Client: My target is a phosphopantetheine-binding protein from Streptomycetaceae: MSPGSTTSQKDTTEVAHQVRAAWAAALEHDDFGNEDDFFDVGGHSLLVARIMAQLGTAVGRRLPLRLFFDHPTVDGLARAIGAPGATADAPQTRENAR

My starting design is an 87-residue minibinder: LSRRERREARRIAREALRRVRRLADGLDEEDFVWLVADEFARRVHRRLGVDFPRLREAAKEVLRRLYAEGDEERMARGLVEAASAVA

Co-folded model of the target and the binder:
């Protein structure tokens, strides 16, 4: 007995959709996979600033550019942006242990 | 690096600094450092074969050291020295 459509089309990643849209806008095409490295599909470093500004507006906070350079795939960047503690909370834990 | 390769690296450094400077009115130091270092290291790696991860880290160190002065020629020279040391 199936209750009909149980599939969830919302697997995780509203952030991943936003990242993909920002990449497509910057590259002016969408011929890339979510695991492709940005710099292998026609990206260059200066587009990173545009992408991260767009994503910062979309998620409501500024995103440091190092986050892109550490995670240069759609899925990797989306996880980094949407990870628990992607807010300002985690960086404050350094030397002043809780 | 050979003399010819150092001239090429210097052209790459100056171009990266010039292009990021056009964006500079909103970049904090960390973002400036990352943009210039990544662009420089990636292009030098592709043109001259210098190890990309090592050059990017060396370039960031140079740029952090020289950021407060704002002297593009010193930054470009330091970036070329980093490429020569990594090469």
């Amino acid at each position: 007995m199936s209750p009909g459509s149980t599939t969830s089309q919302k697997d995780t990643t509203e952030v991943a959709h936003q990242v993909r849209a920002a990449w497509a806008a910057a590259l002016e095409h969408d011929d890339f996979g979510n695991e492709d490295d940005f710099f292998d599909v026609g990206g260059h470093s200066l587009l990173v600033a545009r992408i991260m500004a767009q994503l910062g507006t979309a998620v409501g906070r500024r995103l440091p550019l190092r986050l892109f350079f550490d995670h240069p795939t759609v899925d990797g960047l989306a996880r980094a942006i949407g990870a628990p503690g992607a807010t300002a909370d985690a960086p404050q834990t350094r030397e002043n242990a809780r | 690096l050979s003399r010819r390769e150092r001239r090429e690296a210097r052209r790459i450094a100056r171009e990266a600094l010039r292009r990021v400077r056009r964006l500079a009115d909103g970049l904090d130091e960390e973002d400036f450092v990352w943009l210039v270092a990544d662009e420089f290291a990636r292009r030098v790696h592709r043109r001259l074969g210098v190890d990309f991860p090592r050059l990017r880290e060396a370039a960031k160190e140079v740029l952090r050291r020289l950021y407060a002065e704002g002297d593009e020629e010193r930054m470009a020279r330091g970036l070329v020295e980093a490429a020569s040391a990594v090469a």

How does it sit?

Consultant: All structures and binding changes here are computed, not measured. On the binder's second helix, Glu30, Asp31, Trp34 and Leu35 cover target Leu65, Arg66 and Phe69. Binder Asp38 and Glu39 hydrogen-bond to target Ser45, and binder Arg42 meets target Phe39. From the binder's first helix, Arg19 and Leu23 rest against target Leu46.

Client: How does R42L, replacing the arginine against target Phe39, affect the favourability of binding?

Consultant: It is predicted to fall sharply. No reliable bound arrangement emerges, so perhaps that contact needs arginine's reach or charge.

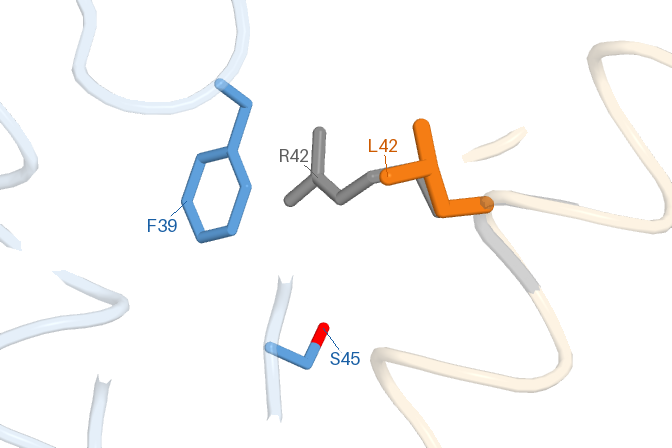
R42L is overlaid on the earlier pose near target Phe39 and Ser45, with the old side chain gray, the new orange and target residues blue. Here and below, any dashes link polar atoms that lie close in one sampled model; a bond that most other predictions lack is treated as absent in the text.

Client: Binder Asp31 touches target Leu65 and hydrogen-bonds to its backbone. Is D31P an improvement or a regression?

Consultant: A large predicted regression, with no convincing placement. Proline cannot make that bond and may distort the helix.

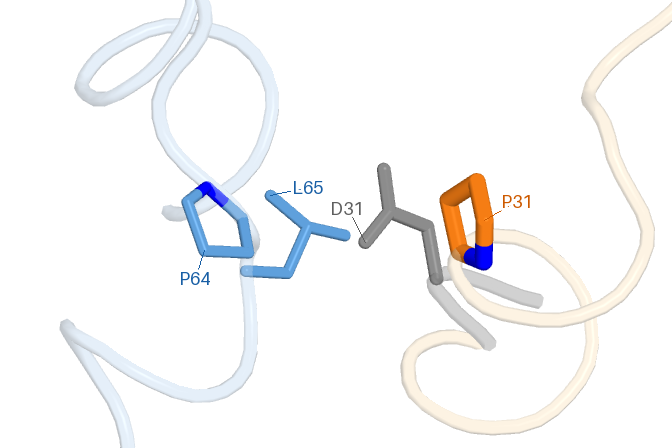
D31P is shown beside target Pro64 and Leu65.

Client: Could D31N, at that same contact, cost some grip when paired with R46M, where the binder's arginine has no steady partner?

Consultant: Yes, the modelled grip loosens greatly and the pose becomes uncertain. Aspartate's charge may matter, but either mutation could be responsible.

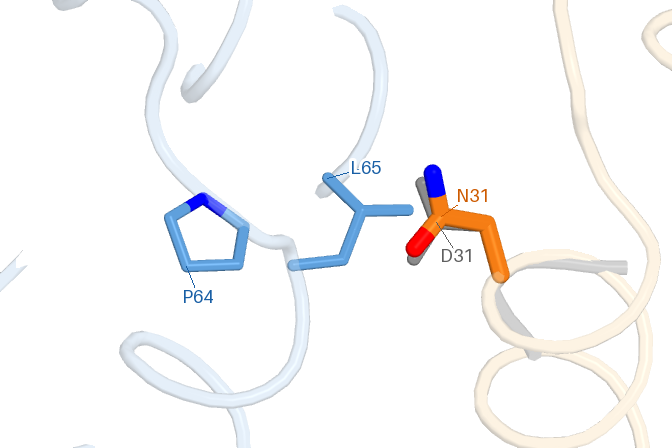
D31N appears with target Pro64 and Leu65.

Client: Binder Ala24, in a loop, makes no lasting contact. What does A24Y do to binding?

Consultant: Predicted binding strengthens, making this the working design. The tyrosine hydrogen-bonds to the backbone of target Leu46 and packs against it and Ala49, apparently reaching a surface that alanine cannot.

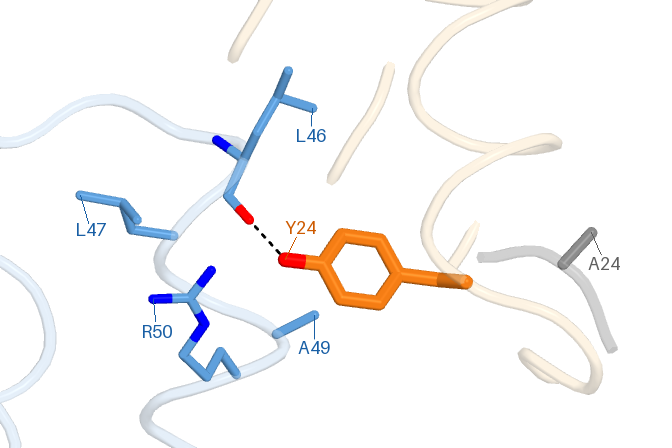
A24Y is shown near target Leu46, Leu47, Ala49 and Arg50, with the old binder overlaid on the new pose.

Client: Binder Asp38 bonds to target Ser45 and touches Phe69, while binder Arg46 now hydrogen-bonds to target Phe39's backbone. Is D38I with R46V a step forward or back?

Consultant: A long step back in predicted binding, with no dependable pose. Neither new side chain can hydrogen-bond, which may explain the combined loss.

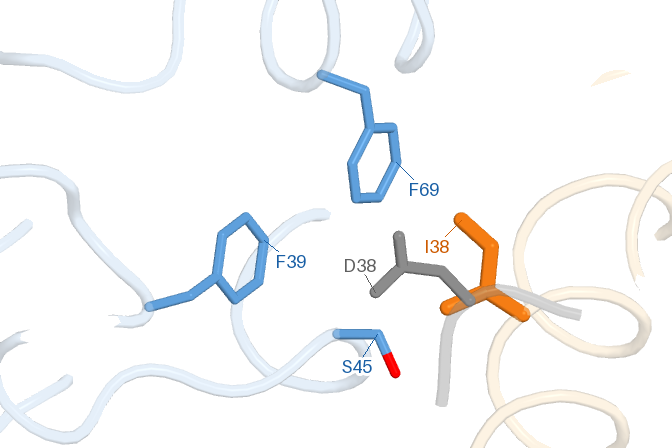
D38I is drawn with target Phe39, Ser45 and Phe69.

Client: Binder Tyr24 holds target Leu46 and Ala49, and binder Asp28 grazes target Arg62. Could Y24E with D28K weaken the hold?

Consultant: Yes, it is predicted to weaken. The glutamate finds no steady partner, and the lysine brings positive charge near target Arg62. Lost packing and repulsion may both contribute.

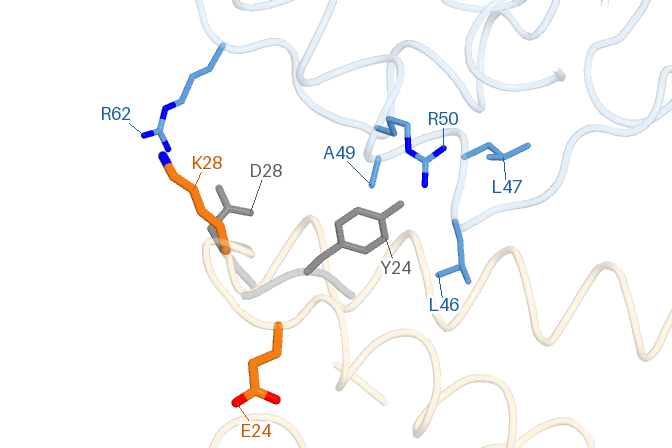
Y24E and D28K appear with target Leu46, Leu47, Ala49, Arg50 and Arg62.

Client: How does binding respond to R19L with R46M, replacing the arginines that meet target Leu46 and Phe39's backbone, respectively?

Consultant: Computed binding becomes far less favourable. Methionine cannot keep that backbone bond, but without a trustworthy pose, the cause stays open.

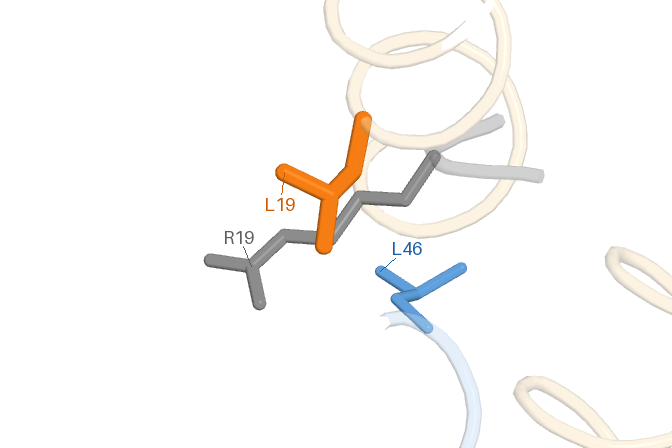
R19L is shown beside target Leu46.

Client: Binder Leu23 now only brushes target Leu46. Is L23F better or worse than the working design?

Consultant: Worse, by prediction. Phenylalanine makes no stable target contact, so its extra bulk seems to buy nothing. Losing so faint a contact hardly explains the decline.

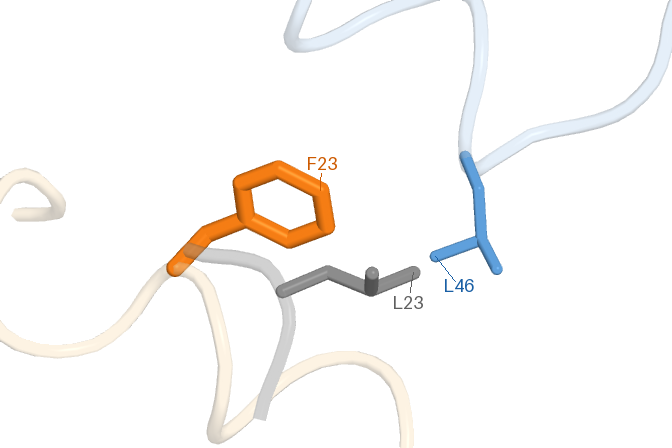
L23F is shown near target Leu46, with the old binder overlaid on the new pose.

Client: Binder Leu35 nestles against target Ser45, Leu65 and Phe69. Could L35V cost grip?

Consultant: Yes, a great deal in the model. Valine touches target Ser45 and Leu46 but loses Leu65 and Phe69, probably being too short. Binder Val20 gains contact with target Leu46, and binder Glu39 bonds to target Ser45's backbone, without making up the loss.

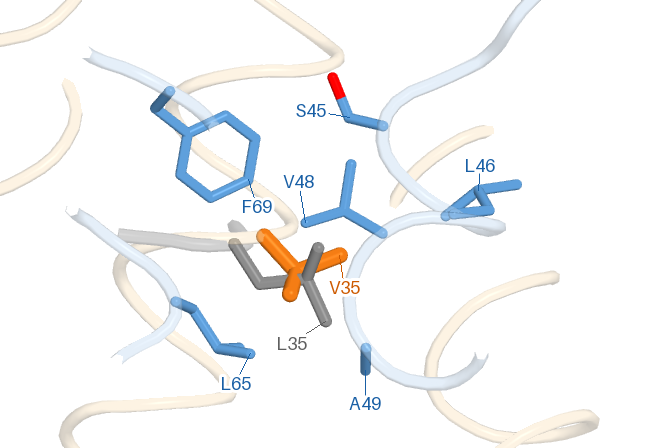
L35V is drawn among target Ser45, Leu46, Val48, Ala49, Leu65 and Phe69.

Client: What happens to binding with L35A and E39I, replacing that leucine and the glutamate bonded to target Ser45?

Consultant: Its predicted favourability plunges, leaving no clear pose. Alanine probably leaves the hydrophobic patch uncovered, though the two effects cannot be separated.

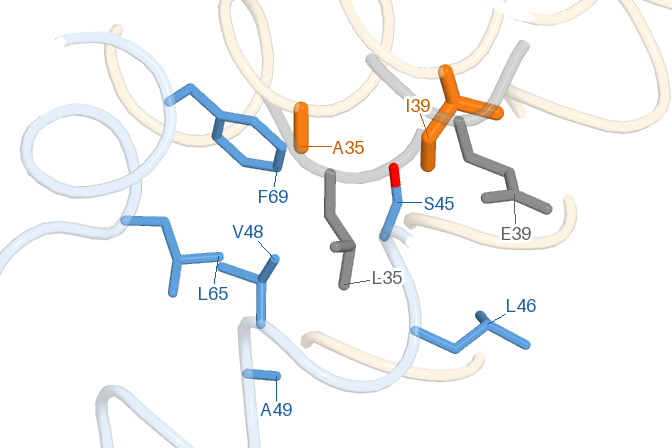
L35A and E39I appear with target Ser45, Leu46, Val48, Ala49, Leu65 and Phe69.

Client: Is E39H alone, changing that same partner of target Ser45, an improvement or a regression?

Consultant: A predicted improvement, and it joins A24Y in the working design. Histidine gives up the hydrogen bond but lies against both target Ser45 and Leu46, suggesting that a ring's fit is worth more here.

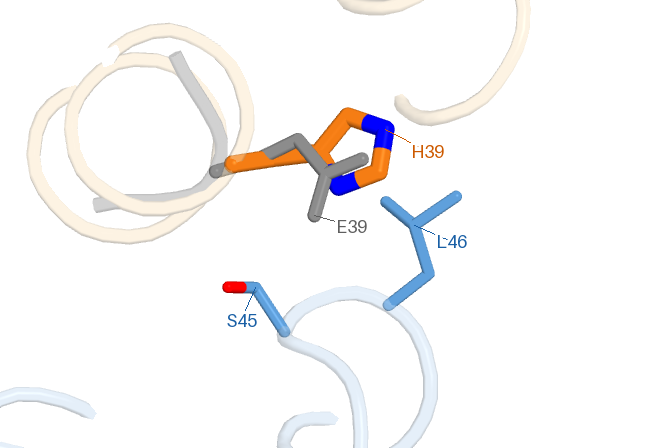
E39H is shown beside target Ser45 and Leu46.

Client: Binder Arg19 leans on target Leu46, while Asp25 in the binder's loop has no steady contact. Could R19A with D25P loosen the grip?

Consultant: No, the predicted grip tightens, and both are kept. Alanine only skims target Leu46, and proline has no regular partner. Binder Leu27 now meets target Leu65, while binder Asp38 loses packing against target Ser45 but keeps its hydrogen bond. Proline may steady the loop, although neither mutation can be credited alone.

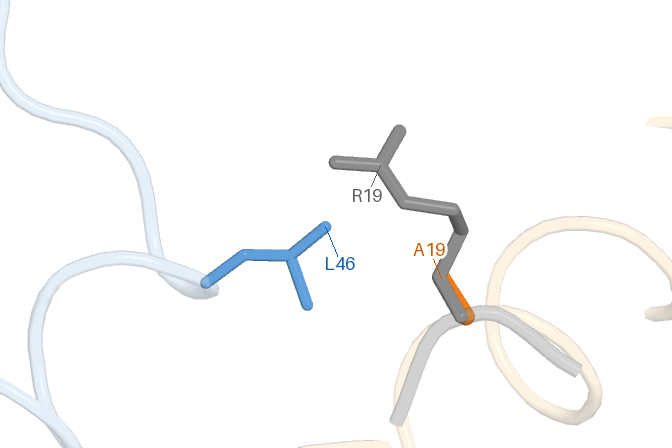
R19A appears beside target Leu46.

Client: How does D38I by itself affect binding, given the aspartate's contacts with target Ser45 and Phe69?

Consultant: Modelled favourability drops steeply. Isoleucine still touches target Phe69 but cannot bond to Ser45, which suggests that this hydrogen bond matters.

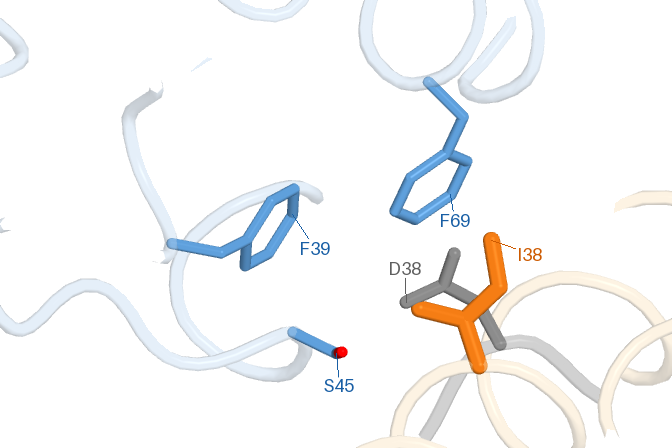
D38I is shown with target Phe39, Ser45 and Phe69.

Client: Binder Asp28 now forms a salt bridge with target Arg62. Is D28Q, together with D38M at the position just discussed, a gain or a loss?

Consultant: A large predicted loss. Glutamine touches and hydrogen-bonds to target Arg62 without pairing charges, methionine keeps only target Phe69, and binder Leu27 leaves target Leu65. The missing bond to target Ser45 is again a plausible contributor.

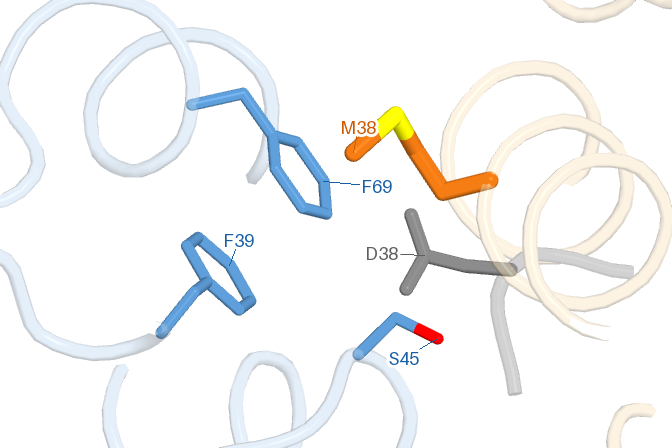
D38M is drawn with target Phe39, Ser45 and Phe69.

Client: Binder Glu30 lies against target Arg66 in a salt bridge. Could E30Y cost some hold?

Consultant: Yes, the computed hold weakens. Tyrosine preserves the packing but not the bridge, so the negative charge seems useful.

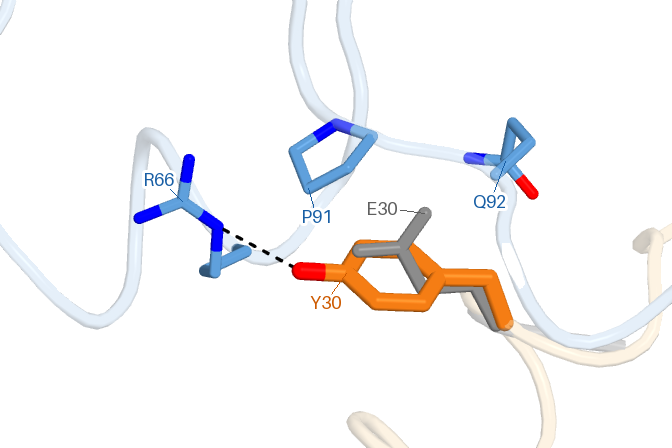
E30Y is shown with target Arg66, Pro91 and Gln92, with the old binder overlaid on the new pose.

Client: Binder Arg42 still meets target Phe39, and binder Arg46 currently has no steady partner. How do R42Y and R46Y together affect binding?

Consultant: It is predicted to become far less favourable, with no settled pose. As with leucine, losing binder Arg42 may be the cause, but the second mutation clouds the comparison.

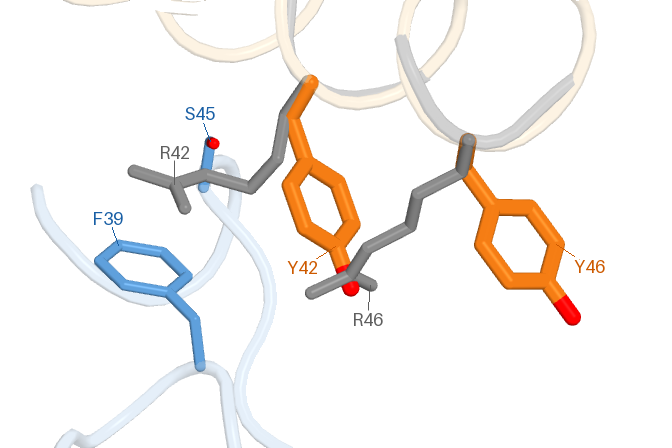
R42Y and R46Y are overlaid on the earlier pose near target Phe39 and Ser45.

Client: Which design ranks highest overall?

Consultant: The one carrying R19A, A24Y, D25P and E39H. It is predicted to bind far better than the start, with a confidently modelled interface.

Its sequence is: LSRRERREARRIAREALRAVRRLYPGLDEEDFVWLVADHFARRVHRRLGVDFPRLREAAKEVLRRLYAEGDEERMARGLVEAASAVA

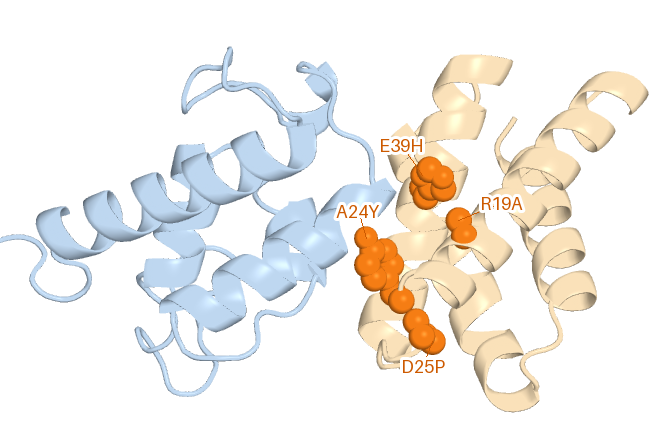
The final complex shows the target in pale blue and the binder in pale orange, with side chains that differ from the start as orange spheres.

Client: What does this target want from a binder?

Consultant: The predictions favour a hydrophobic centre, with binder Leu27, Trp34 and Leu35 covering target Leu65 and Phe69. Around it they favour acidic side chains: binder Asp28 and Asp31 pair with target Arg62, and binder Glu30 with target Arg66, while binder Asp31 and Asp38 hydrogen-bond to target Leu65's backbone and Ser45, respectively. Polar rings, binder Tyr24 and His39, suit the surface around target Leu46, and binder Arg42 is best kept against target Phe39.

They disfavour shrinking binder Leu35, enlarging Leu23 to phenylalanine, or trading the binder's Glu30, Asp31, Asp38 or Arg42 for less polar side chains. More tentatively, they argue against positive charge beside target Arg62.